The difficulty of this site is that it is two surfaces in one. A greasy patch, with a phenylalanine on a loop at its center, needs to be covered by well-fitted hydrophobic side chains, while the rim around it carries charges of both signs that must be paired rather than buried. The target is the C-terminal domain of a Ger(x)C family spore germination protein from Bacillaceae, a family known for its role in the receptors that let spores sense nutrients. The binder is a 78-residue helical minibinder. No binding was measured for anything described here: structures and effects alike are computed predictions.

Target sequence: MVSTSWEKEKKAIAYKVMRQKTKVSATLTNGKPKLSISTRAEGDIAEVKVPVDLTDPHVIKKIEKELEKEIKSEIEKAVQQAQKDKSDIFGFGEVVHRTDPKAWKKIEKEWDDRTFAELDVDVKVEALIRRTGLVNNSLHTTLKKEGE

Starting binder sequence: SSLEEVRERYMKKIKKAMKKMSPEELKRILLLLEMIYNSRQEEEEKKRGRKKKDEEDIMRELFAEEIAKLMKEVRARQ

Predicted structure:
Amino acid sequence: MVSTSWEKEKKAIAYKVMRQKTKVSATLTNGKPKLSISTRAEGDIAEVKVPVDLTDPHVIKKIEKELEKEIKSEIEKAVQQAQKDKSDIFGFGEVVHRTDPKAWKKIEKEWDDRTFAELDVDVKVEALIRRTGLVNNSLHTTLKKEGE
Amino acid sequence: SSLEEVRERYMKKIKKAMKKMSPEELKRILLLLEMIYNSRQEEEEKKRGRKKKDEEDIMRELFAEEIAKLMKEVRARQ
């Protein structure tokens, strides 16, 4: 379950990831690796705590962009924490090893303490909303009118 | 066997790192591990008449199971 803010309301929209694929790849330039993490998520809006029109494609696209920012931020924080701890618990070293075995031999001995700790990691996220049927937009509109 | 040695090395590393992390850090780290090593996509490519799994596929499945166990343990701690 991923939650994002909407305007001033924190955790206003809940998104349930139904499917995801995450790819980790490496490129090496002059023996210096760069990591790329690409995530594609597909899911449903599970909960909405604010008045929002989920039938409007522009609203859906804006929510998708906010979800992408939230997921990207969480991935970056996880990577940065492991880099701070100098411990490649994600297996990025194995990705580099498979990509360029000769370059790996030269950097392997101090992977955790040096190369991984300073590794350039690029994160790209695509989040797609497939269903909003768990949330009744008409109910939110009705409740707002009655509360006036 | 070489695959098993890599798995054991990384699982030991993950467990050692967990001792140093807050609950929030643990949830974040384990979620990314799950994303990398456990697919929630439909497995169409695995079922399209390609029956053999390579070493990477086998490794991913083994890690996914162990990571799921760690995620469950972390949730139980709150």

In the starting model, the binder's second helix covered the greasy patch. Ile29, Leu32, Leu33, Ile36 and Tyr37 gathered around the target's Phe90, and Leu32 and Met35 also reached Ile75 on a target helix. The binder's first helix worked the charged rim, where Arg9 paired with the target's Glu94 and Lys13 with its Asp112. Each variant below was judged against the working design of the moment, which at the outset was this one.

The first variant was Tyr10 to Phe, on the binder's first helix. The model suggested that it left affinity for the target about where it was. Tyr10 had rested on the target's Gly91 and Glu94; Phe10 rested on Ile89, Phe90 and Gly91. The old hydroxyl made no hydrogen bond in this model, which is probably why its removal cost little. The working design kept Tyr10.

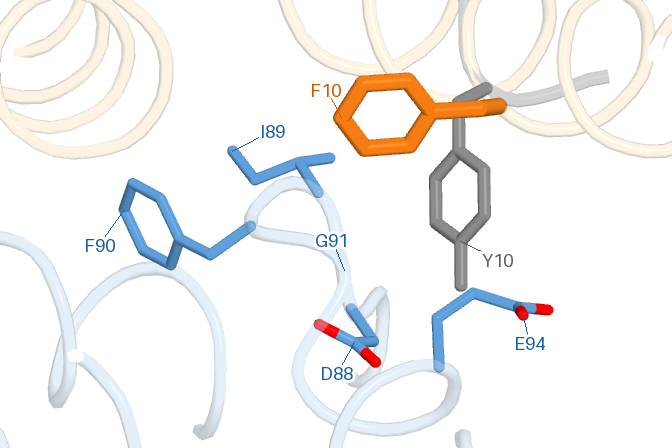
Tyr10 to Phe in close-up, with the old side chain in gray, the new one in orange and the target's Asp88, Ile89, Phe90, Gly91 and Glu94 in blue. Only one of the repeated predictions is pictured each time, with dashes for its possible hydrogen bonds; the description keeps to bonds found in a majority of the models.

Next came Ile36 to Phe, in the middle of the second helix. Under this swap, the interface was predicted to become weaker. Ile36 had packed against the target's Val24 and Phe90. Phe36 touched more, adding Thr22, Ile37 and Phe92, yet the prediction fell, so contact alone doesn't explain it. A plausible reading is that the larger ring was too bulky for a place that isoleucine already suited. Ile36 stayed.

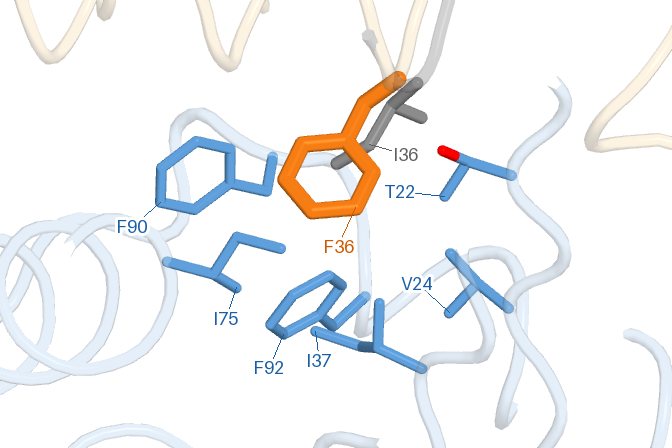
Ile36 to Phe in close-up, beside the target's Thr22, Val24, Ile37, Ile75, Phe90 and Phe92.

A triple variant combined Arg9 to Lys, Leu33 to Val and Met35 to Asn. Together these swaps probably impaired binding, and by a large margin. In the working design Arg9 held a salt bridge to the target's Glu94, Leu33 lay against Phe90, and Met35 packed on Gln20, Thr39 and Ile75 while its backbone hydrogen-bonded to Gln20. The model could not place the new complex reliably, so there were no new contacts to compare. Loss of hydrophobic bulk at 33 and 35 may have contributed, but the three effects can't be separated. None was carried forward.

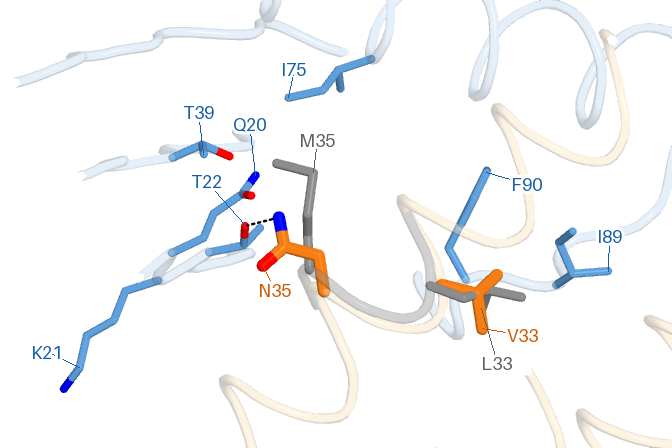
Met35 to Asn and Leu33 to Val in close-up, with the target's Gln20, Lys21, Thr22, Thr39, Ile75, Ile89 and Phe90.

Arg40 to Asn lay at the start of the third helix, on the edge of the interface. With it applied, binding was predicted to stay flat. Arginine and asparagine alike only grazed the target's Gln20, so there was probably little interaction to lose. Arg40 was retained.

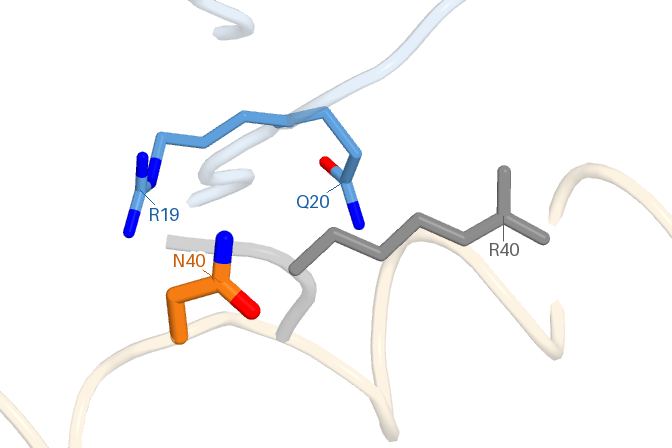
Arg40 to Asn in close-up, with the old binder laid onto the new pose and the target's Arg19 and Gln20 shown.

Lys13 to Ala, on the first helix, was classed by the model as affinity-reducing. Lys13 had rested on the target's Ile89 and formed a salt bridge with Asp112. Ala13 still met Ile89 but had no charge to offer the aspartate, and the loss of that pairing is the likeliest reason. Tyr37's hydrogen bond to the backbone of Phe90 also disappeared in this model. Lys13 stayed.

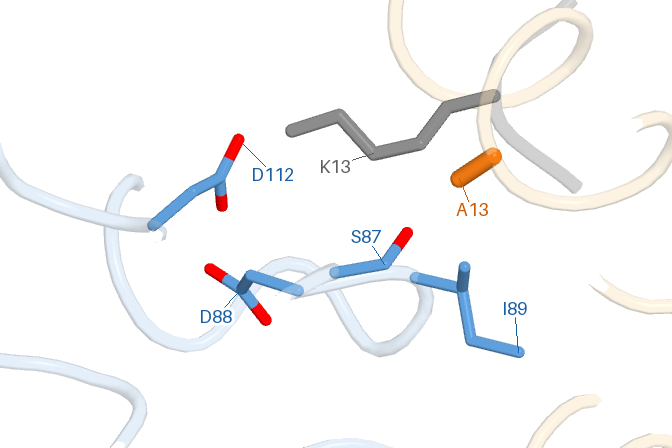
Lys13 to Ala in close-up, with the target's Ser87, Asp88, Ile89 and Asp112.

Another triple variant joined Glu25 to Asp, Ile36 to Phe and Glu42 to Lys. The model suggested that the set left affinity far lower than before. Phe36 made the same broad contacts as when it was tried alone, and that lone swap had also been predicted to weaken binding. The shorter Asp25 lost most of Glu25's packing on the target's Gln81, while residue 42 had no steady contact in either form. The bulky ring probably accounts for part of the drop; how the rest divides is unknown. All three swaps were dropped.

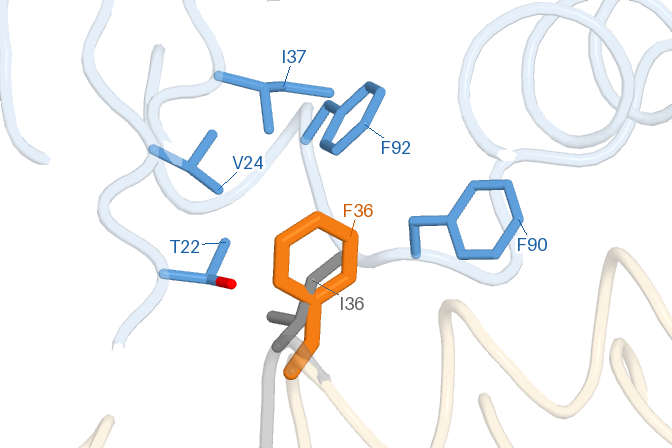
Ile36 to Phe in close-up, from the variant that also carried Glu25 to Asp and Glu42 to Lys, with the target's Thr22, Val24, Ile37, Phe90 and Phe92.

Met35 to Leu changed a second-helix residue that faces the target's Gln20 and Ile75. Under it, the interface was predicted to become neither stronger nor weaker. Leu35 kept the backbone hydrogen bond to Gln20 and the packing on Gln20 and Ile75, exchanging Thr39 for Thr22. The two side chains are both hydrophobic and similar in size, which probably explains the tie. Met35 remained.

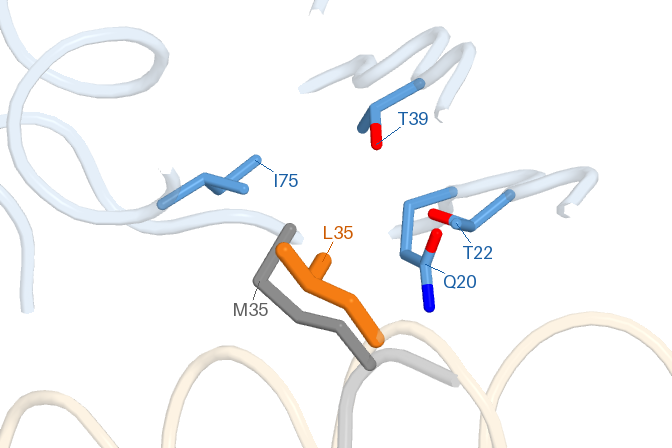
Met35 to Leu in close-up, with the target's Gln20, Thr22, Thr39 and Ile75.

Met21 to Asn fell in the loop between the first and second helices. It probably improved binding. Met21 had made only slight contact with the target's Asp85 and Ile89, whereas Asn21 was modelled hydrogen-bonding to both Gln81 and Asp85. A polar side chain plausibly suits these polar neighbors better than a greasy one. Asn21 was carried forward into a new working design.

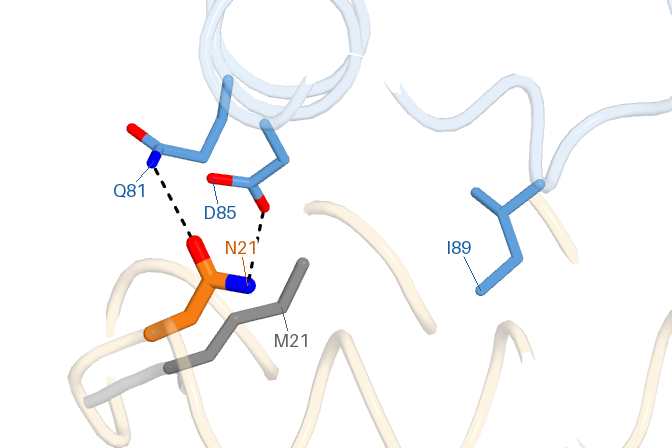
Met21 to Asn in close-up, with the target's Gln81, Asp85 and Ile89.

Ser39 to Asp sat in the loop that follows the second helix. With this swap applied, binding was predicted to go up. Ser39 had no steady contact with the target, and Asp39 made only light contact with Gln20 and Lys21. Its negative charge near that lysine may have helped. Tyr10, elsewhere on the binder, also gained a hydrogen bond to the target's Glu94 in this model, so the cause isn't certain. Asp39 joined Asn21 in the working design.

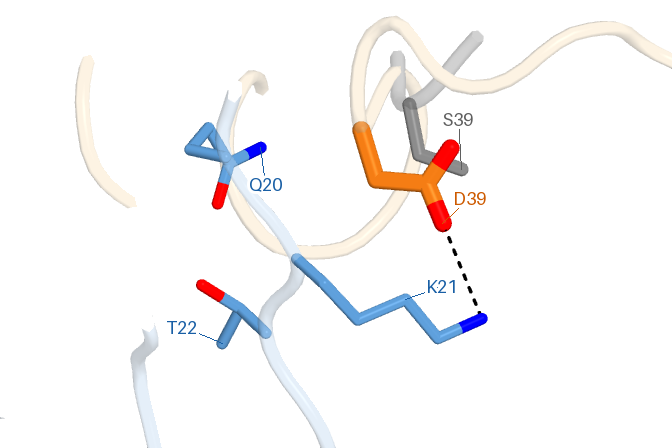
Ser39 to Asp in close-up, with the target's Gln20, Lys21 and Thr22.

Met35 to Leu was then made in this updated background, and the model classed it as affinity-neutral. Leu35 held the backbone hydrogen bond to the target's Gln20 and again took up Thr22 in place of Thr39. One hydrophobic side chain had presumably stood in for another. Met35 was kept.

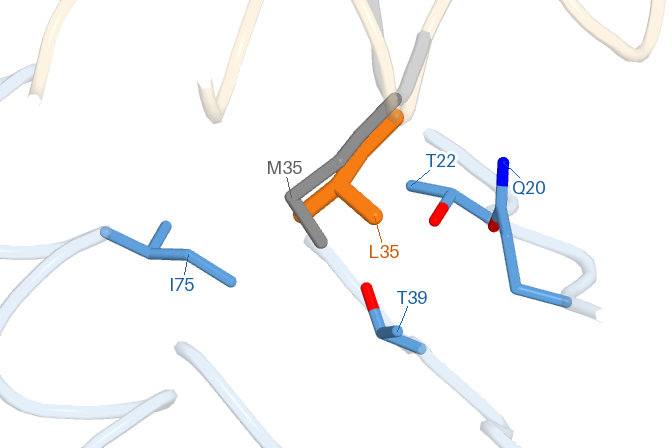
Met35 to Leu in close-up, in the background carrying Asn21 and Asp39, with the target's Gln20, Thr22, Thr39 and Ile75.

A further set brought together Lys20 to Arg, Arg28 to Asn and Glu56 to Phe. The model suggested that it left affinity higher than before. Lys20 had packed on the target's Asp85; Arg20 hydrogen-bonded to that residue's backbone. Arg28 had paired with Glu74 but also sat near the like-charged Lys77, and Asn28 gave up both, keeping only Ala78. Glu56 had no steady contact, while Phe56 packed on Glu94, Val95 and Arg98. That new hydrophobic surface may have helped, but no variant separated the three swaps. All were carried forward.

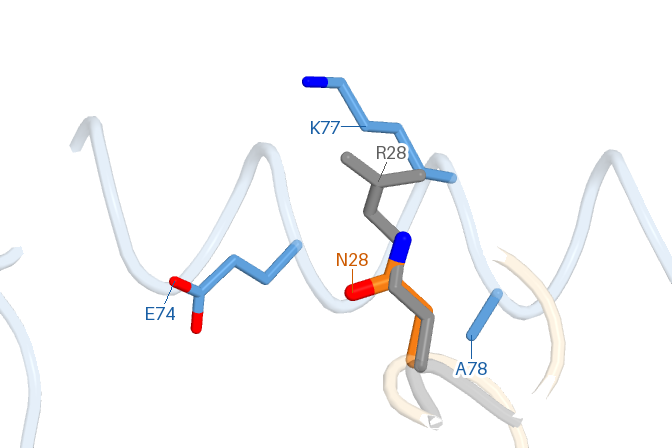
Arg28 to Asn in close-up, from the variant that also carried Lys20 to Arg and Glu56 to Phe, with the target's Glu74, Lys77 and Ala78.

Tyr37 to His was made near the end of the second helix. Under this swap, the interface was predicted to become much weaker. Tyr37 had packed on the target's Phe90 and hydrogen-bonded to its backbone; His37 hardly met that residue. Histidine is smaller and more polar, so it probably made a poorer partner for the phenylalanine ring. The contacts of Arg9 and Tyr10 with Glu94 were lost as well. Tyr37 stayed.

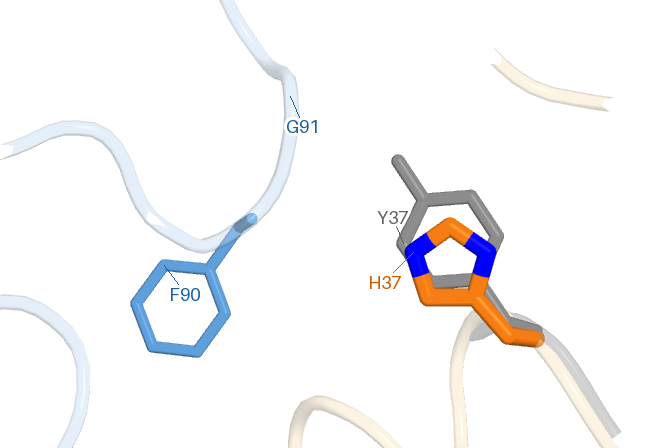
Tyr37 to His in close-up, with the target's Phe90 and Gly91.

Leu3 to Ala, Lys16 to Arg and Met59 to Tyr were tried together, and the combination probably impaired binding. Residue 3 touched nothing steadily in either form. Arg16 gained a hydrogen bond to the backbone of the target's Asp85, and Tyr59 traded Met59's packing on Glu94 for a hydrogen bond to the backbone of Ile89. Those gains don't explain a weaker prediction, and the culprit can't be named. The working design was unchanged.

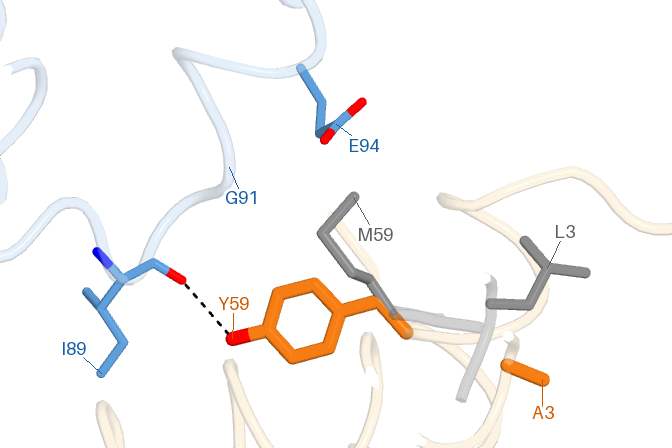
Met59 to Tyr and Leu3 to Ala in close-up, from the variant that also carried Lys16 to Arg, with the target's Ile89, Gly91 and Glu94.

Met35 to Leu was also tested with Arg20, Asn28 and Phe56 in place. With it applied, binding was predicted to stay flat. The backbone hydrogen bond to the target's Gln20 and the packing on Ile75 survived, as would be expected of two such similar hydrophobic residues. Met35 remained.

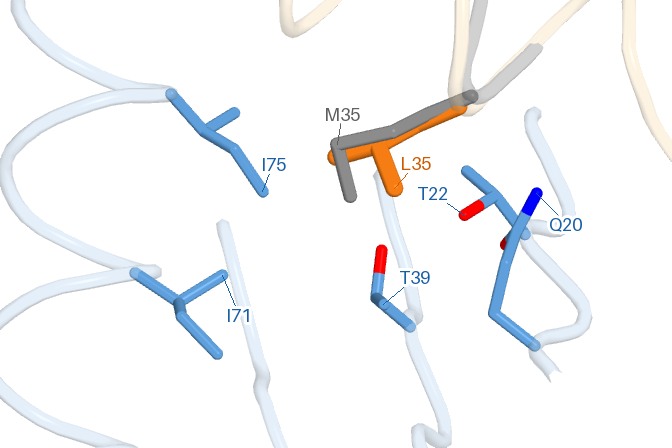
Met35 to Leu in close-up, in the background carrying Arg20, Asn28 and Phe56, with the target's Gln20, Thr22, Thr39, Ile71 and Ile75.

Tyr10 to Phe was made in that same background, and the model classed it as strongly affinity-reducing. Here Tyr10 hydrogen-bonded to the target's Glu94 and packed on Ile89, Gly91 and Glu94; Phe10 kept only Ile89. In the starting design, where that hydrogen bond was absent, the same swap had been neutral, so the hydroxyl probably mattered only once it had a partner. Arg9's salt bridge to Glu94 vanished too. Tyr10 was kept.

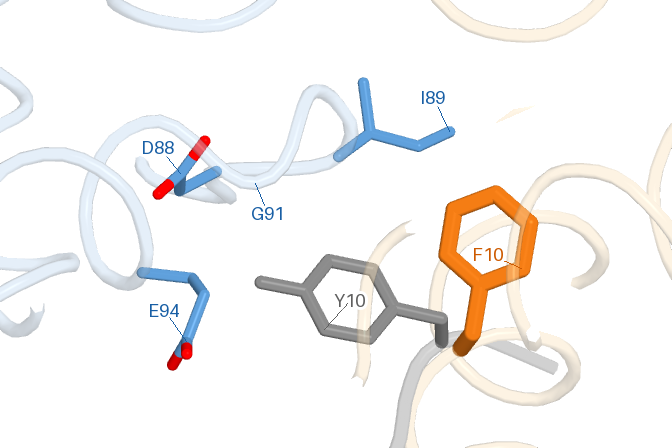
Tyr10 to Phe in close-up, in the background carrying Arg20, Asn28 and Phe56, with the target's Asp88, Ile89, Gly91 and Glu94.

The last variant combined Lys16 to Arg, Ala17 to Ile and Met35 to Leu. The model suggested that it left affinity far lower than before. Arg16 hydrogen-bonded to the backbone of the target's Asp85 and Ile17 packed on Ile89, but Arg9 and Tyr10 lost their polar contacts with Glu94. Since Met35 to Leu had been neutral alone, the harm more likely came from the first-helix swaps, perhaps through Ile17's added bulk. None was adopted.

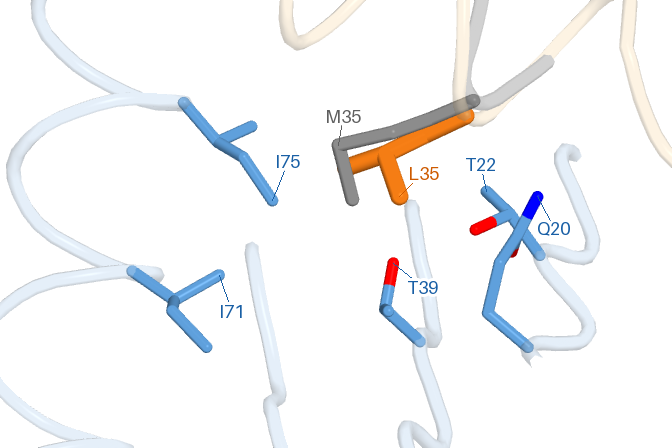
Met35 to Leu in close-up, from the variant that also carried Lys16 to Arg and Ala17 to Ile, with the target's Gln20, Thr22, Thr39, Ile71 and Ile75.

The overall best design was therefore the starting binder with five swaps: Lys20 to Arg, Met21 to Asn, Arg28 to Asn, Ser39 to Asp and Glu56 to Phe. It was predicted to bind far more strongly than the start.

Best design sequence: SSLEEVRERYMKKIKKAMKRNSPEELKNILLLLEMIYNDRQEEEEKKRGRKKKDEFDIMRELFAEEIAKLMKEVRARQ

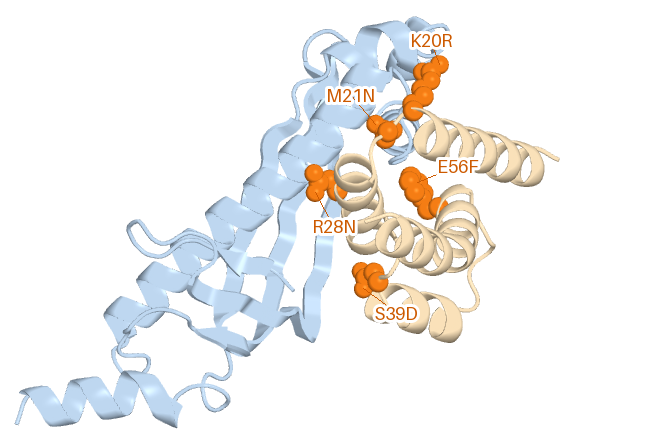
The whole complex of the best design, with the target in pale blue, the binder in pale orange and the side chains that differ from the start as orange spheres.

Taken together, the predictions favored a binder whose second helix covers the target's Phe90 with closely fitted hydrophobic residues. Position 36 wanted isoleucine rather than the larger phenylalanine. Position 37 wanted tyrosine, which offers both a ring and a hydrogen bond, and histidine was a poor substitute. Position 35 accepted methionine or leucine equally; asparagine there appeared only in a failed combination, so it is suspect rather than proven harmful.

Around the rim, the predictions favored matching polarity and charge. Lys13 was worth keeping for the target's Asp112, and asparagine at 21 suited Gln81 and Asp85. Aspartate at 39, near Lys21, also looked useful, though its contact was light. Tyr10 should keep its hydroxyl wherever it can reach Glu94, a residue that Arg9 also pairs with. Phenylalanine at 56, arginine at 20 and asparagine at 28 are best treated as a package, since their gain was never divided.

The main things to avoid were extra bulk where the fit was already close and the loss of a charged or polar group that had a partner. Changes at 16 and 17 on the first helix call for caution, because they appeared only in combinations that were predicted to weaken binding. New contacts were not a reliable guide by themselves: several variants gained them and were still predicted to bind less well.